Changes to a minibinder against a DUF1697 protein

The target is a DUF1697 domain-containing protein from Hyphomonadaceae.

Target sequence: MATHIAFLRAVNVGGTGKLKMDDLKAIASEAGFENPRTYIASGNLVFESEKPADAVRIELEQRLLAHMGHAPGVIMRGPEDIDTILTDNPFPDAPGNKVVVLLLDAPPEEADISECKHLTNEVIMSGKKELYIWYPDGKGKSKLKLPGQARGTARNMNTFQKVKHLCP

Starting binder sequence: MEEERRERLAEAFEEERERFLREAERSGDPLLYRAAARVFKRAYELVMGPDFERGERRGLRLAERAREDMRILRRWRRRRQ

Structure prediction before any mutation:
Amino acid sequence: MATHIAFLRAVNVGGTGKLKMDDLKAIASEAGFENPRTYIASGNLVFESEKPADAVRIELEQRLLAHMGHAPGVIMRGPEDIDTILTDNPFPDAPGNKVVVLLLDAPPEEADISECKHLTNEVIMSGKKELYIWYPDGKGKSKLKLPGQARGTARNMNTFQKVKHLCP
Amino acid sequence: MEEERRERLAEAFEEERERFLREAERSGDPLLYRAAARVFKRAYELVMGPDFERGERRGLRLAERAREDMRILRRWRRRRQ
């Protein structure tokens, strides 16, 4: 029995095709995932299962496709990954809402940084399977574009602290 | 052996950390260099931790990524000026 964290890509953007967190929890329960719990509408789902991460990801994506009419991407992490993200943060003195983690399904490639656009005062550093971005003026004022945004999903550092508390 | 390798890695990471801190003092963009130094501090902590085999793998990966990130971002910033 292991704890899994699923980060859903691009749910509840634009106000259409919304996914209610109660429905997400029900989908997880129907899949046989144990004790599903969520944090905020961006789609952060924590649950227990004996299945390996790839199996739970595939099942979740299939059920989300059936529910929403399209499959959002799902990025999987374990509790040890959440701890690593928190402890390896290269910007520990920056406010947590100004440090954003772009979660990826593979280690970042050189192009994920070198082909960014509109970089001004933001700082980008690589993690294991993510990028850390510090936005000194806040993400809302930034025009930074990253290639990995097309395949990953972003959360600020405060989200990881909250998700950690949902793990046993 | 293993303890000798631990000591060499720790020294190398600390040297790189200090180099980046010195670069931060001279730079008009010190935040980039401080972030890199922080990564090398973390790599040091990993190799000095109780599980050297795991700490070595993680620390070396962090260091390699930081070196590459710095190479990319420094090149990018030069082209912007």
């Amino acid at each position: 029995m292991a704890t899994h964290i699923a980060f859903l890509r691009a749910v509840n953007v634009g106000g259409t095709g919304k996914l209610k967190m109660d429905d997400l929890k029900a989908i997880a329960s129907e899949a046989g995932f144990e004790n599903p719990r969520t944090y905020i509408a961006s789609g952060n789902l924590v649950f227990e299962s004996e299945k390996p991460a790839d199996a739970v990801r595939i099942e979740l994506e299939q059920r989300l496709l059936a529910h929403m009419g399209h499959a959002p991407g799902v990025i999987m992490r374990g509790p040890e990954d959440i701890d690593t993200i928190l402890t390896d943060n290269p910007f520990p003195d920056a406010p947590g809402n100004k440090v954003v983690v772009l979660l990826l399904d593979a280690p970042p490639e050189e192009a994920d940084i070198s082909e960014c656009k509109h970089l001004t005062n933001e700082v980008i550093m690589s993690g294991k399977k993510e990028l850390y971005i510090w936005y000194p003026d806040g993400k809302g004022k930034s025009k930074l574009k990253l290639p990995g945004q097309a395949r990953g999903t972003a959360r600020n550092m405060n989200t990881f602290q909250k998700v950690k508390h949902l793990c046993p | 052996m293993e303890e000798e390798r631990r000591e060499r890695l720790a020294e190398a990471f600390e040297e790189e950390r200090e180099r980046f801190l010195r670069e931060a003092e001279r730079s008009g963009d010190p935040l980039l260099y401080r972030a890199a130094a922080r990564v090398f501090k973390r790599a040091y902590e990993l190799v000095m931790g109780p599980d050297f085999e795991r700490g070595e793998r993680r620390g070396l990966r962090l260091a390699e990524r930081a070196r590459e990130d710095m190479r990319i971002l420094r090149r990018w910033r030069r082209r912007r000026q």

None of these binders was made or tested, so every structure and every effect on binding is a computed prediction.

What happens when the starting binder takes Arg65Gln and Glu68His, both in its third helix?

Result: Computed binding goes up sharply, and this mutant becomes the running best. Gln65 rests against the target's Ser126, as the arginine did. Glu68 held a negative charge near the target's Glu110, whereas His68 only grazes that residue. Relief of charge repulsion is the likely explanation, although neither change is tested alone.

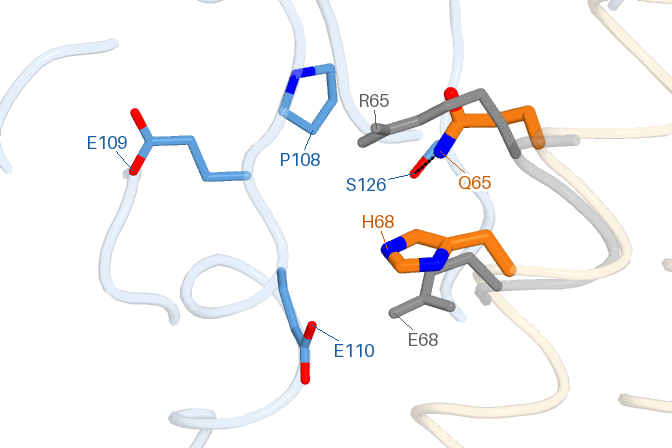
Arg65Gln and Glu68His near the target's Glu110 and Ser126, with old side chains in gray, new ones in orange and target residues in blue. These views use one predicted model apiece and draw its polar contacts as dashes; only those that persist from model to model count as bonds in the text.

What does Leu32Gln do in the binder's second helix?

Result: Predicted binding is much stronger, and the change joins the running best. Leu32 only brushed the target's Val123 and Met125. Gln32 settles against Val123 and hydrogen-bonds to the backbone of Ile124. An amide suits an available backbone group on a strand, which probably accounts for the gain.

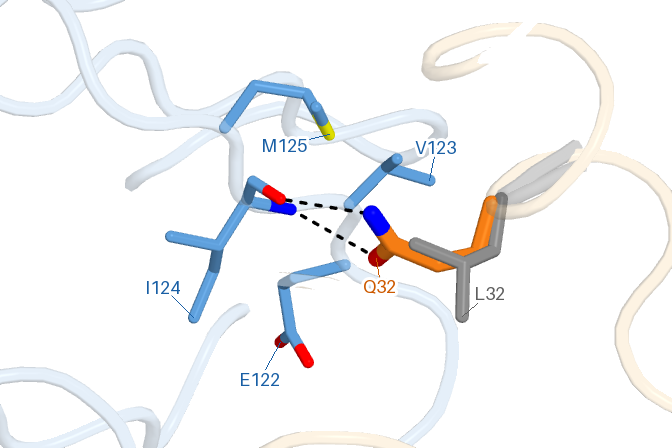
Leu32Gln beside the target's Val123, Ile124 and Met125.

How does the binder fare with Gln32Ile and Ala36Leu in the second helix, plus Gln65Ala and Arg75Met in the third?

Result: The modelled interface deteriorates badly, so the running best stays. In that design, Gln32 and now Gln65 bond to the target's backbone at Ile124 and Gly127 respectively, Arg75 forms a salt bridge with its Glu110, and Ala36 lightly touches its Met125. Nonpolar side chains cannot make those polar links, but the mutant cannot be placed reliably on the target, so its contacts are unknown.

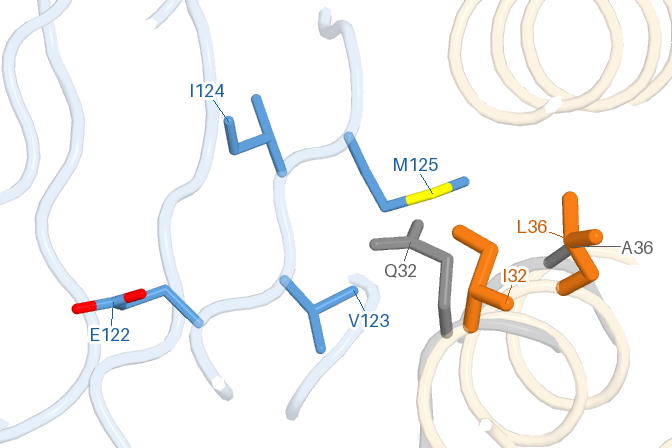
Gln32Ile and Ala36Leu with the target's Val123, Ile124 and Met125.

What if the second helix takes Arg38Trp, and the third takes Asp69Leu, Arg77Met and Arg80Val?

Result: Predicted binding is greatly reduced, and the changes are dropped. No dependable bound structure emerges. Arg38 lay against the target's Pro90 and Pro92, while Arg77 and Arg80 had little contact. Asp69 hydrogen-bonded to the backbone and side chain of the target's Ser126, which leucine cannot do, making that change a reasonable suspect.

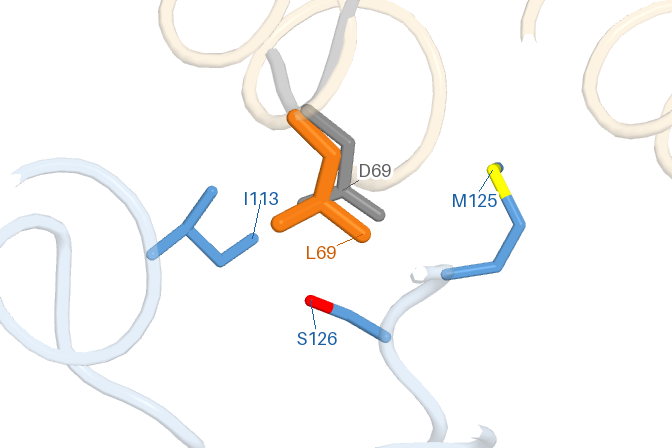
Asp69Leu, laid onto the earlier design's pose, with the target's Ile113, Met125 and Ser126.

How does Arg58Lys, in the third helix, compare with the running best?

Result: Computed binding goes down, and arginine stays. Lys58 keeps the salt bridge to the target's Asp88 and adds a hydrogen bond to its Thr87, but the binder's Arg42 stops packing against both. The two positions seem to work together, so preserving the charge is not enough.

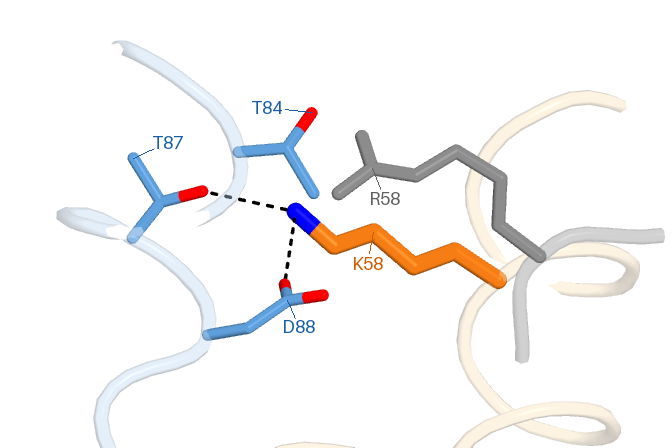
Arg58Lys near the target's Thr84, Thr87 and Asp88.

What follows from pairing Gln32Glu with the third-helix change Leu73Pro?

Result: The pair is expected to hurt considerably and is set aside. Glu32 loses the bond to the target's Ile124 backbone and hardly reaches Val123. Pro73 only skims the target's Ser114, and both it and the binder's Asp69 lose packing against Ile113. Glutamate lacks glutamine's hydrogen-bond donor and proline tends to disrupt helices, so either could be responsible.

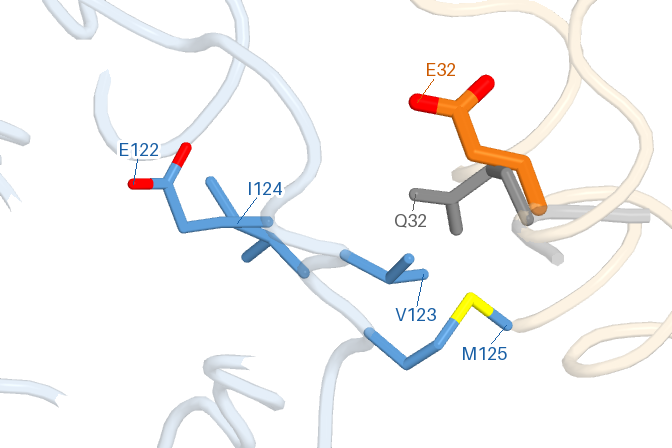
Gln32Glu beside the target's Val123 and Ile124.

What about Leu31Met and Gln32Phe in the second helix, with Arg75His and Arg80Asn in the third?

Result: Predicted binding is weaker, and the running best holds. Met31 meets the target's Trp134 as leucine did. Phe32 spreads over the target's Leu119, Val123 and Ile124 but gives up the backbone hydrogen bond. His75 loses the salt bridge to the target's Glu110, Asn80 has no lasting contact, and the binder's Leu73 leaves Ile113. The broader nonpolar contact apparently fails to repay these losses.

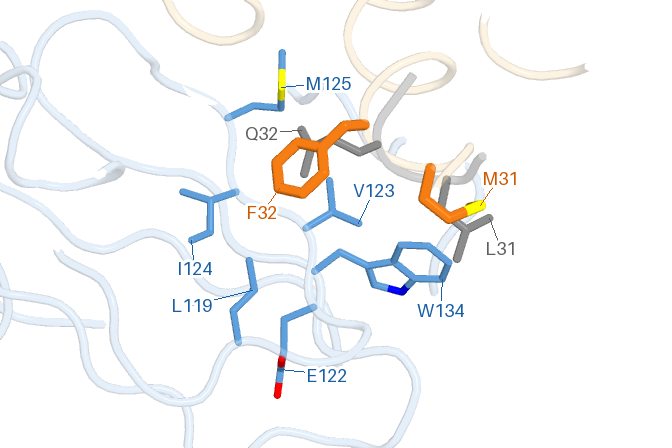
Gln32Phe and Leu31Met among the target's Leu119, Val123, Ile124 and Trp134.

Where do Leu31Val and the third-helix change Arg54Lys take the design?

Result: Computed binding drops steeply, and neither change is kept. Val31 retains contact with the target's Trp134 and adds Val123, while Lys54 preserves the salt bridge to the target's Glu80. These contacts do not explain the loss.

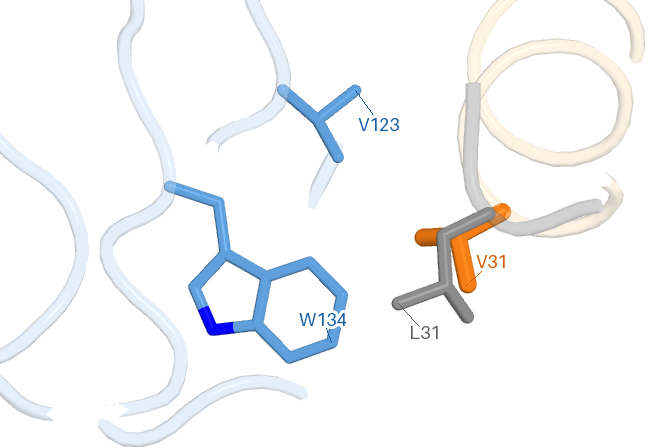
Leu31Val with the target's Val123 and Trp134.

And what does Arg54Tyr do alone?

Result: Predicted binding is essentially unchanged, and the running best keeps Arg54. Tyrosine trades the salt bridge with the target's Glu80 for a glancing touch, so that bridge appears dispensable. This casts suspicion on Leu31Val in the previous mutant, although lysine at 54 could carry a cost of its own.

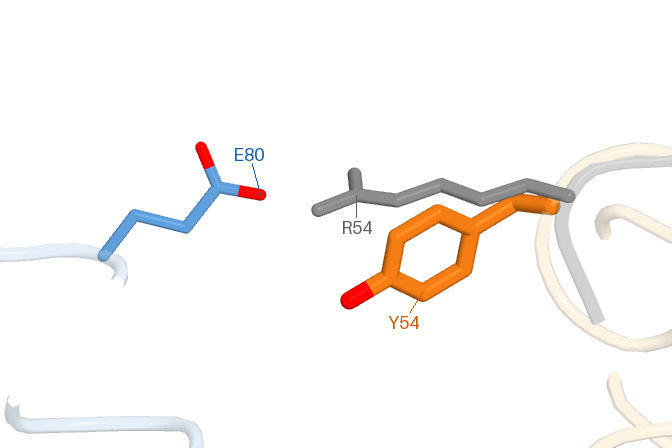
Arg54Tyr near the target's Glu80.

What comes of Ala36Gly together with Gln65Arg, Ile72Phe and Trp76Arg along the third helix?

Result: The modelled interface deteriorates markedly, and the mutant is discarded. Gly36 still grazes the target's Met125, and Arg65 exchanges the bond to its Gly127 backbone for contact with Ser126. Phe72 keeps the target's Glu110 and Ser114 but loses Ile113. Arg76 bonds to the target's Cys116 backbone, giving up tryptophan's packing against Ser114 and Leu119. Poorer nonpolar packing may contribute, as may glycine's tendency to loosen a helix.

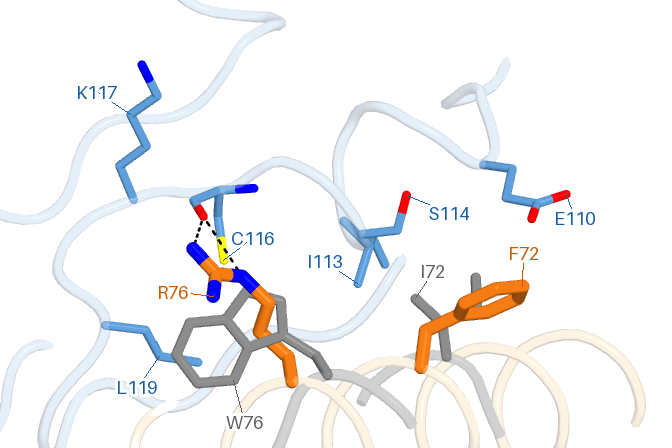
Trp76Arg and Ile72Phe with the target's Glu110, Ile113, Ser114, Cys116 and Leu119.

How do Arg38Met and the third-helix changes Leu62Arg, Gln65Met and His68Arg play out?

Result: Predicted binding is improved, and all four enter the running best. Met38 keeps the contact with the target's Pro90 and Pro92, while Met65 leans on its Ser126 instead of bonding to Gly127. Arg62 lies against the target's Asp88, as leucine did, and adds a hydrogen bond to its backbone. Arg68 stays against the target's Glu110 and gains hydrogen bonds to Ser126 and the Pro108 backbone. Long, positive donors plausibly suit these acidic surroundings, though the credit belongs to the set.

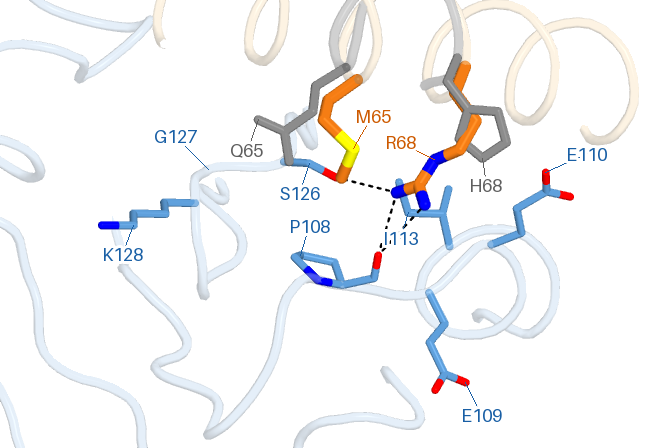
His68Arg and Gln65Met near the target's Pro108, Glu110, Ser126 and Gly127.

What happens if Met38Arg reverses just one of those changes?

Result: Computed binding stays about level, and Met38 remains. Either side chain lies against the target's Pro90 and Pro92, suggesting that a long, flexible chain serves here with or without a charge. The preceding gain therefore probably comes from among positions 62, 65 and 68.

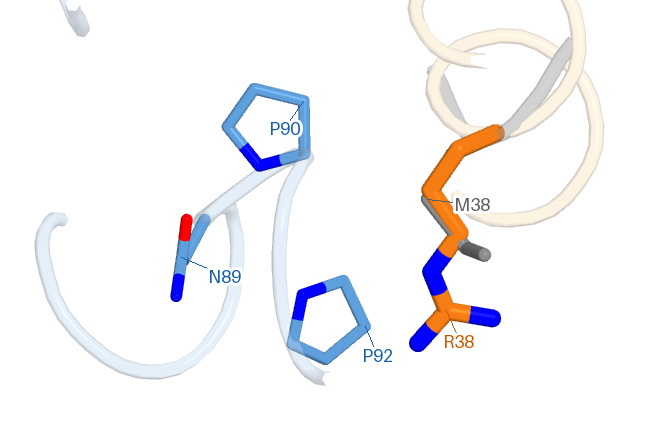
Met38Arg beside the target's Asn89, Pro90 and Pro92.

What is the effect of Gln32Met, Met65Asn, Asp69Asn and Trp76Arg?

Result: Predicted binding is reduced, so the running best stands. Met32 keeps the target's Val123 but loses the Ile124 backbone bond. Asn65 and Asn69 preserve their predecessors' contacts with the target's Ser126, and Arg76 bonds to its backbone at Ser114 and Cys116 while still touching Leu119. Elsewhere, the binder's Arg77 gains a bond to the target's Glu122 backbone, but Ala35 leaves the target's Met125 and Arg68 loses its hydrogen bonds. The new bonds seem not to offset the lost ones.

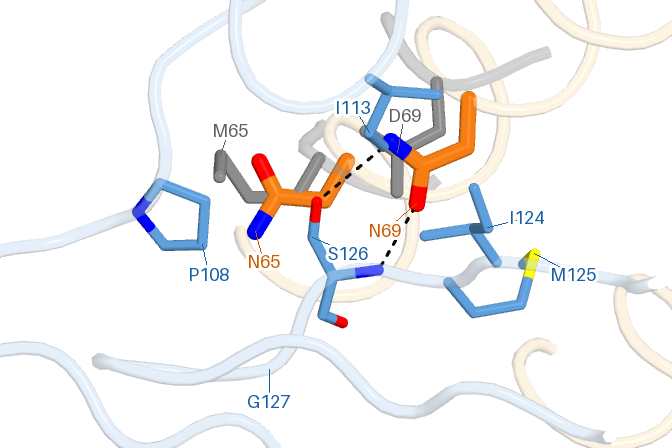
Asp69Asn and Met65Asn with the target's Ile113, Met125 and Ser126.

How does the design respond to Ala35Met in the second helix and Arg68Phe in the third?

Result: Computed binding falls a long way, and both changes are left behind. The mutant's position on the target is too uncertain to read. Ala35 sat against the target's Phe91 and Met125, where methionine may not fit, and phenylalanine cannot reproduce the hydrogen bonds of Arg68. Either could explain the outcome.

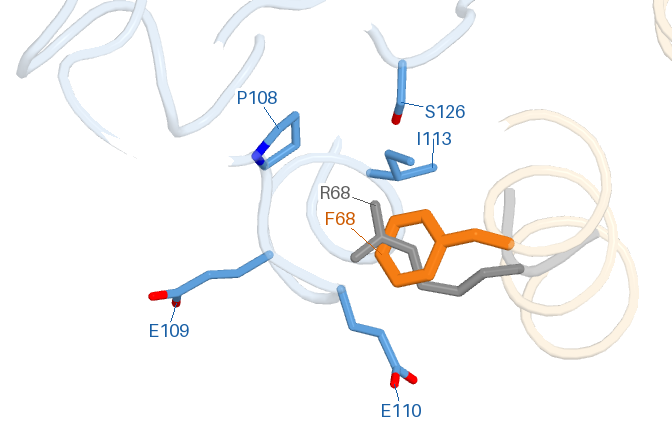
Arg68Phe with the target's Pro108, Glu110 and Ser126.

What do Arg62Leu, Arg68Glu, Leu73Trp and Trp76Arg do together in the third helix?

Result: They are expected to hurt, and none is carried forward. Leu62 loses the bond to the target's Asp88 backbone, and Glu68 forfeits arginine's hydrogen bonds while returning a negative charge beside the target's Glu110. Trp73 finds no stable contact where leucine met the target's Ile113. Arg76 still covers the target's Cys116 and Leu119 and adds a backbone bond, so the visible losses lie at the other three positions.

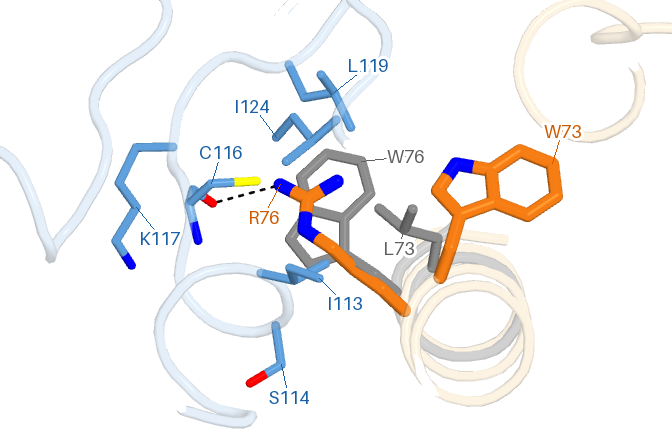
Trp76Arg and Leu73Trp near the target's Ile113, Ser114, Cys116 and Leu119.

What of Leu31Pro and Arg42Lys in the second helix, with Ile72Pro and Arg77Gln in the third?

Result: Predicted binding is far weaker, leaving the running best in place. Lys42 still touches the target's Thr87 and Asp88 but lacks arginine's salt bridge. Pro72 keeps the target's Ser114 while losing Glu110 and Ile113, and Pro31 keeps its Trp134 and adds Val123. Gln77 gives up only faint contacts, and the binder's Arg68 loses its bond to the target's Ser126. Prolines in both helices may also distort the fold.

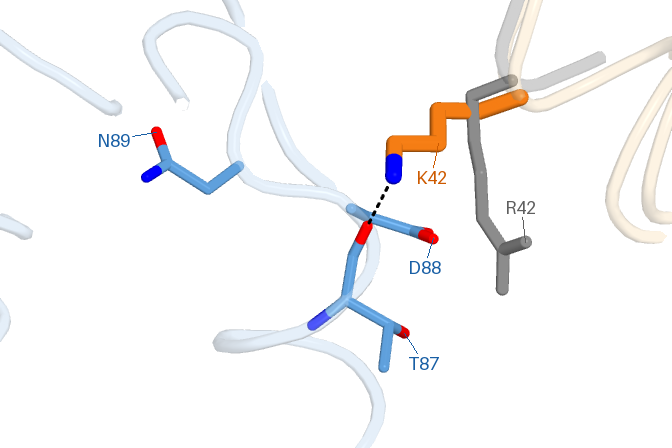
Arg42Lys beside the target's Thr87, Asp88 and Asn89.

What happens with Ala36Ser and Arg58Gly?

Result: The modelled interface deteriorates severely, and the pair is rejected. No trustworthy placement on the target is found. Ala36 had only slight contact with the target's Met125, whereas Arg58 formed a salt bridge with its Asp88. Glycine cannot make that bridge and may destabilize the helix. The loss with lysine also points to position 58, though serine's share is unknown.

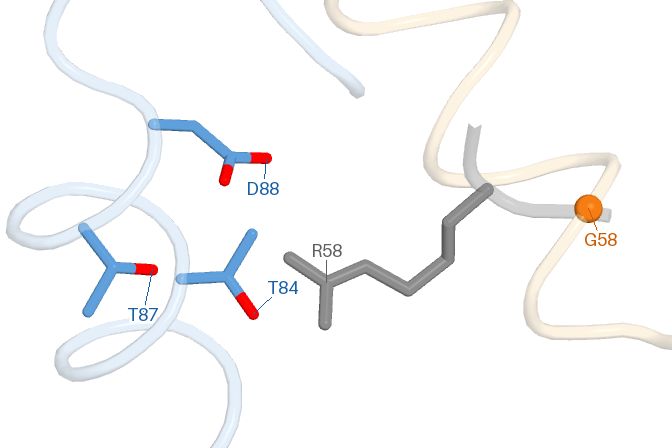
Arg58Gly, laid onto the earlier design's pose, with the target's Thr84, Thr87 and Asp88.

How does a mutant with Gln32Arg, Ala36Gly, Met38Ile and Arg54Lys compare?

Result: Computed binding goes down heavily, and the running best is retained. Arg32 stays against the target's Val123 but bonds to the backbone of Glu122 instead of Ile124. Gly36, Ile38 and Lys54 keep their predecessors' contacts, while the binder's Arg42 loses packing against the target's Asp88. These modest shifts do not fully explain so large a drop.

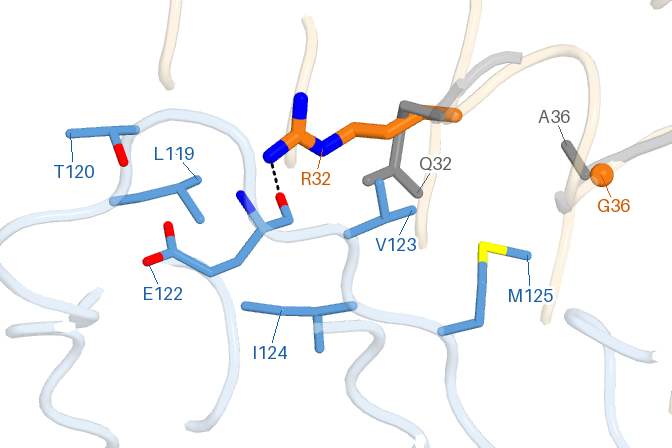
Gln32Arg and Ala36Gly with the target's Glu122, Val123, Ile124 and Met125.

The best design overall differs from the start by Leu32Gln, Arg38Met, Leu62Arg, Arg65Met and Glu68Arg. Its interface is modelled with confidence, and its predicted binding is far stronger than the starting binder's.

Final binder sequence: MEEERRERLAEAFEEERERFLREAERSGDPLQYRAAAMVFKRAYELVMGPDFERGERRGLRRAEMARRDMRILRRWRRRRQ

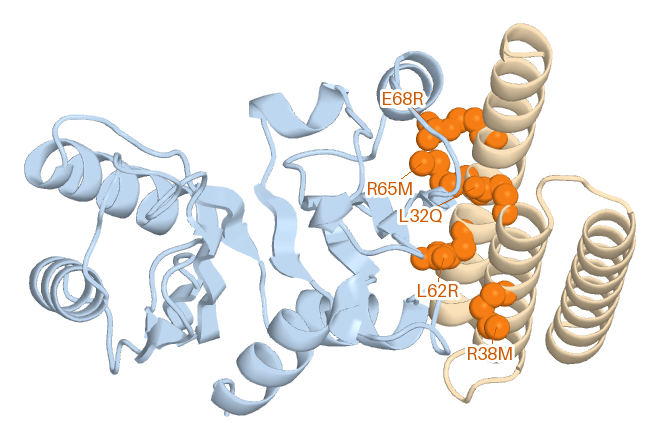
The whole final complex, with the target in pale blue, the binder in pale orange and side chains that differ from the start as orange spheres.

What, then, does this target want from a binder? Single changes give the clearest evidence. The predictions favor glutamine at binder position 32, bonding to the target's Ile124 backbone, and arginine over lysine at 58, facing its Asp88. Position 38 accepts methionine or arginine, and 54 accepts arginine or tyrosine.

Less certainly, because the changes come in groups, the predictions favor arginines at 42 and 62 around the target's Asp88, arginine at 68 beside its Glu110, and methionine at 65 and a hydrogen-bonding aspartate at 69 against its Ser126. They also favor keeping the nonpolar contacts: Leu31 on the target's Trp134, a small Ala35 against its Phe91 and Met125, Ile72 and Leu73 on its Ile113, and Trp76 over its Cys116 and Leu119. They weigh against a negative charge at 68, proline or glycine in the contacting helices, and extra bulk at 35, 72 or 73.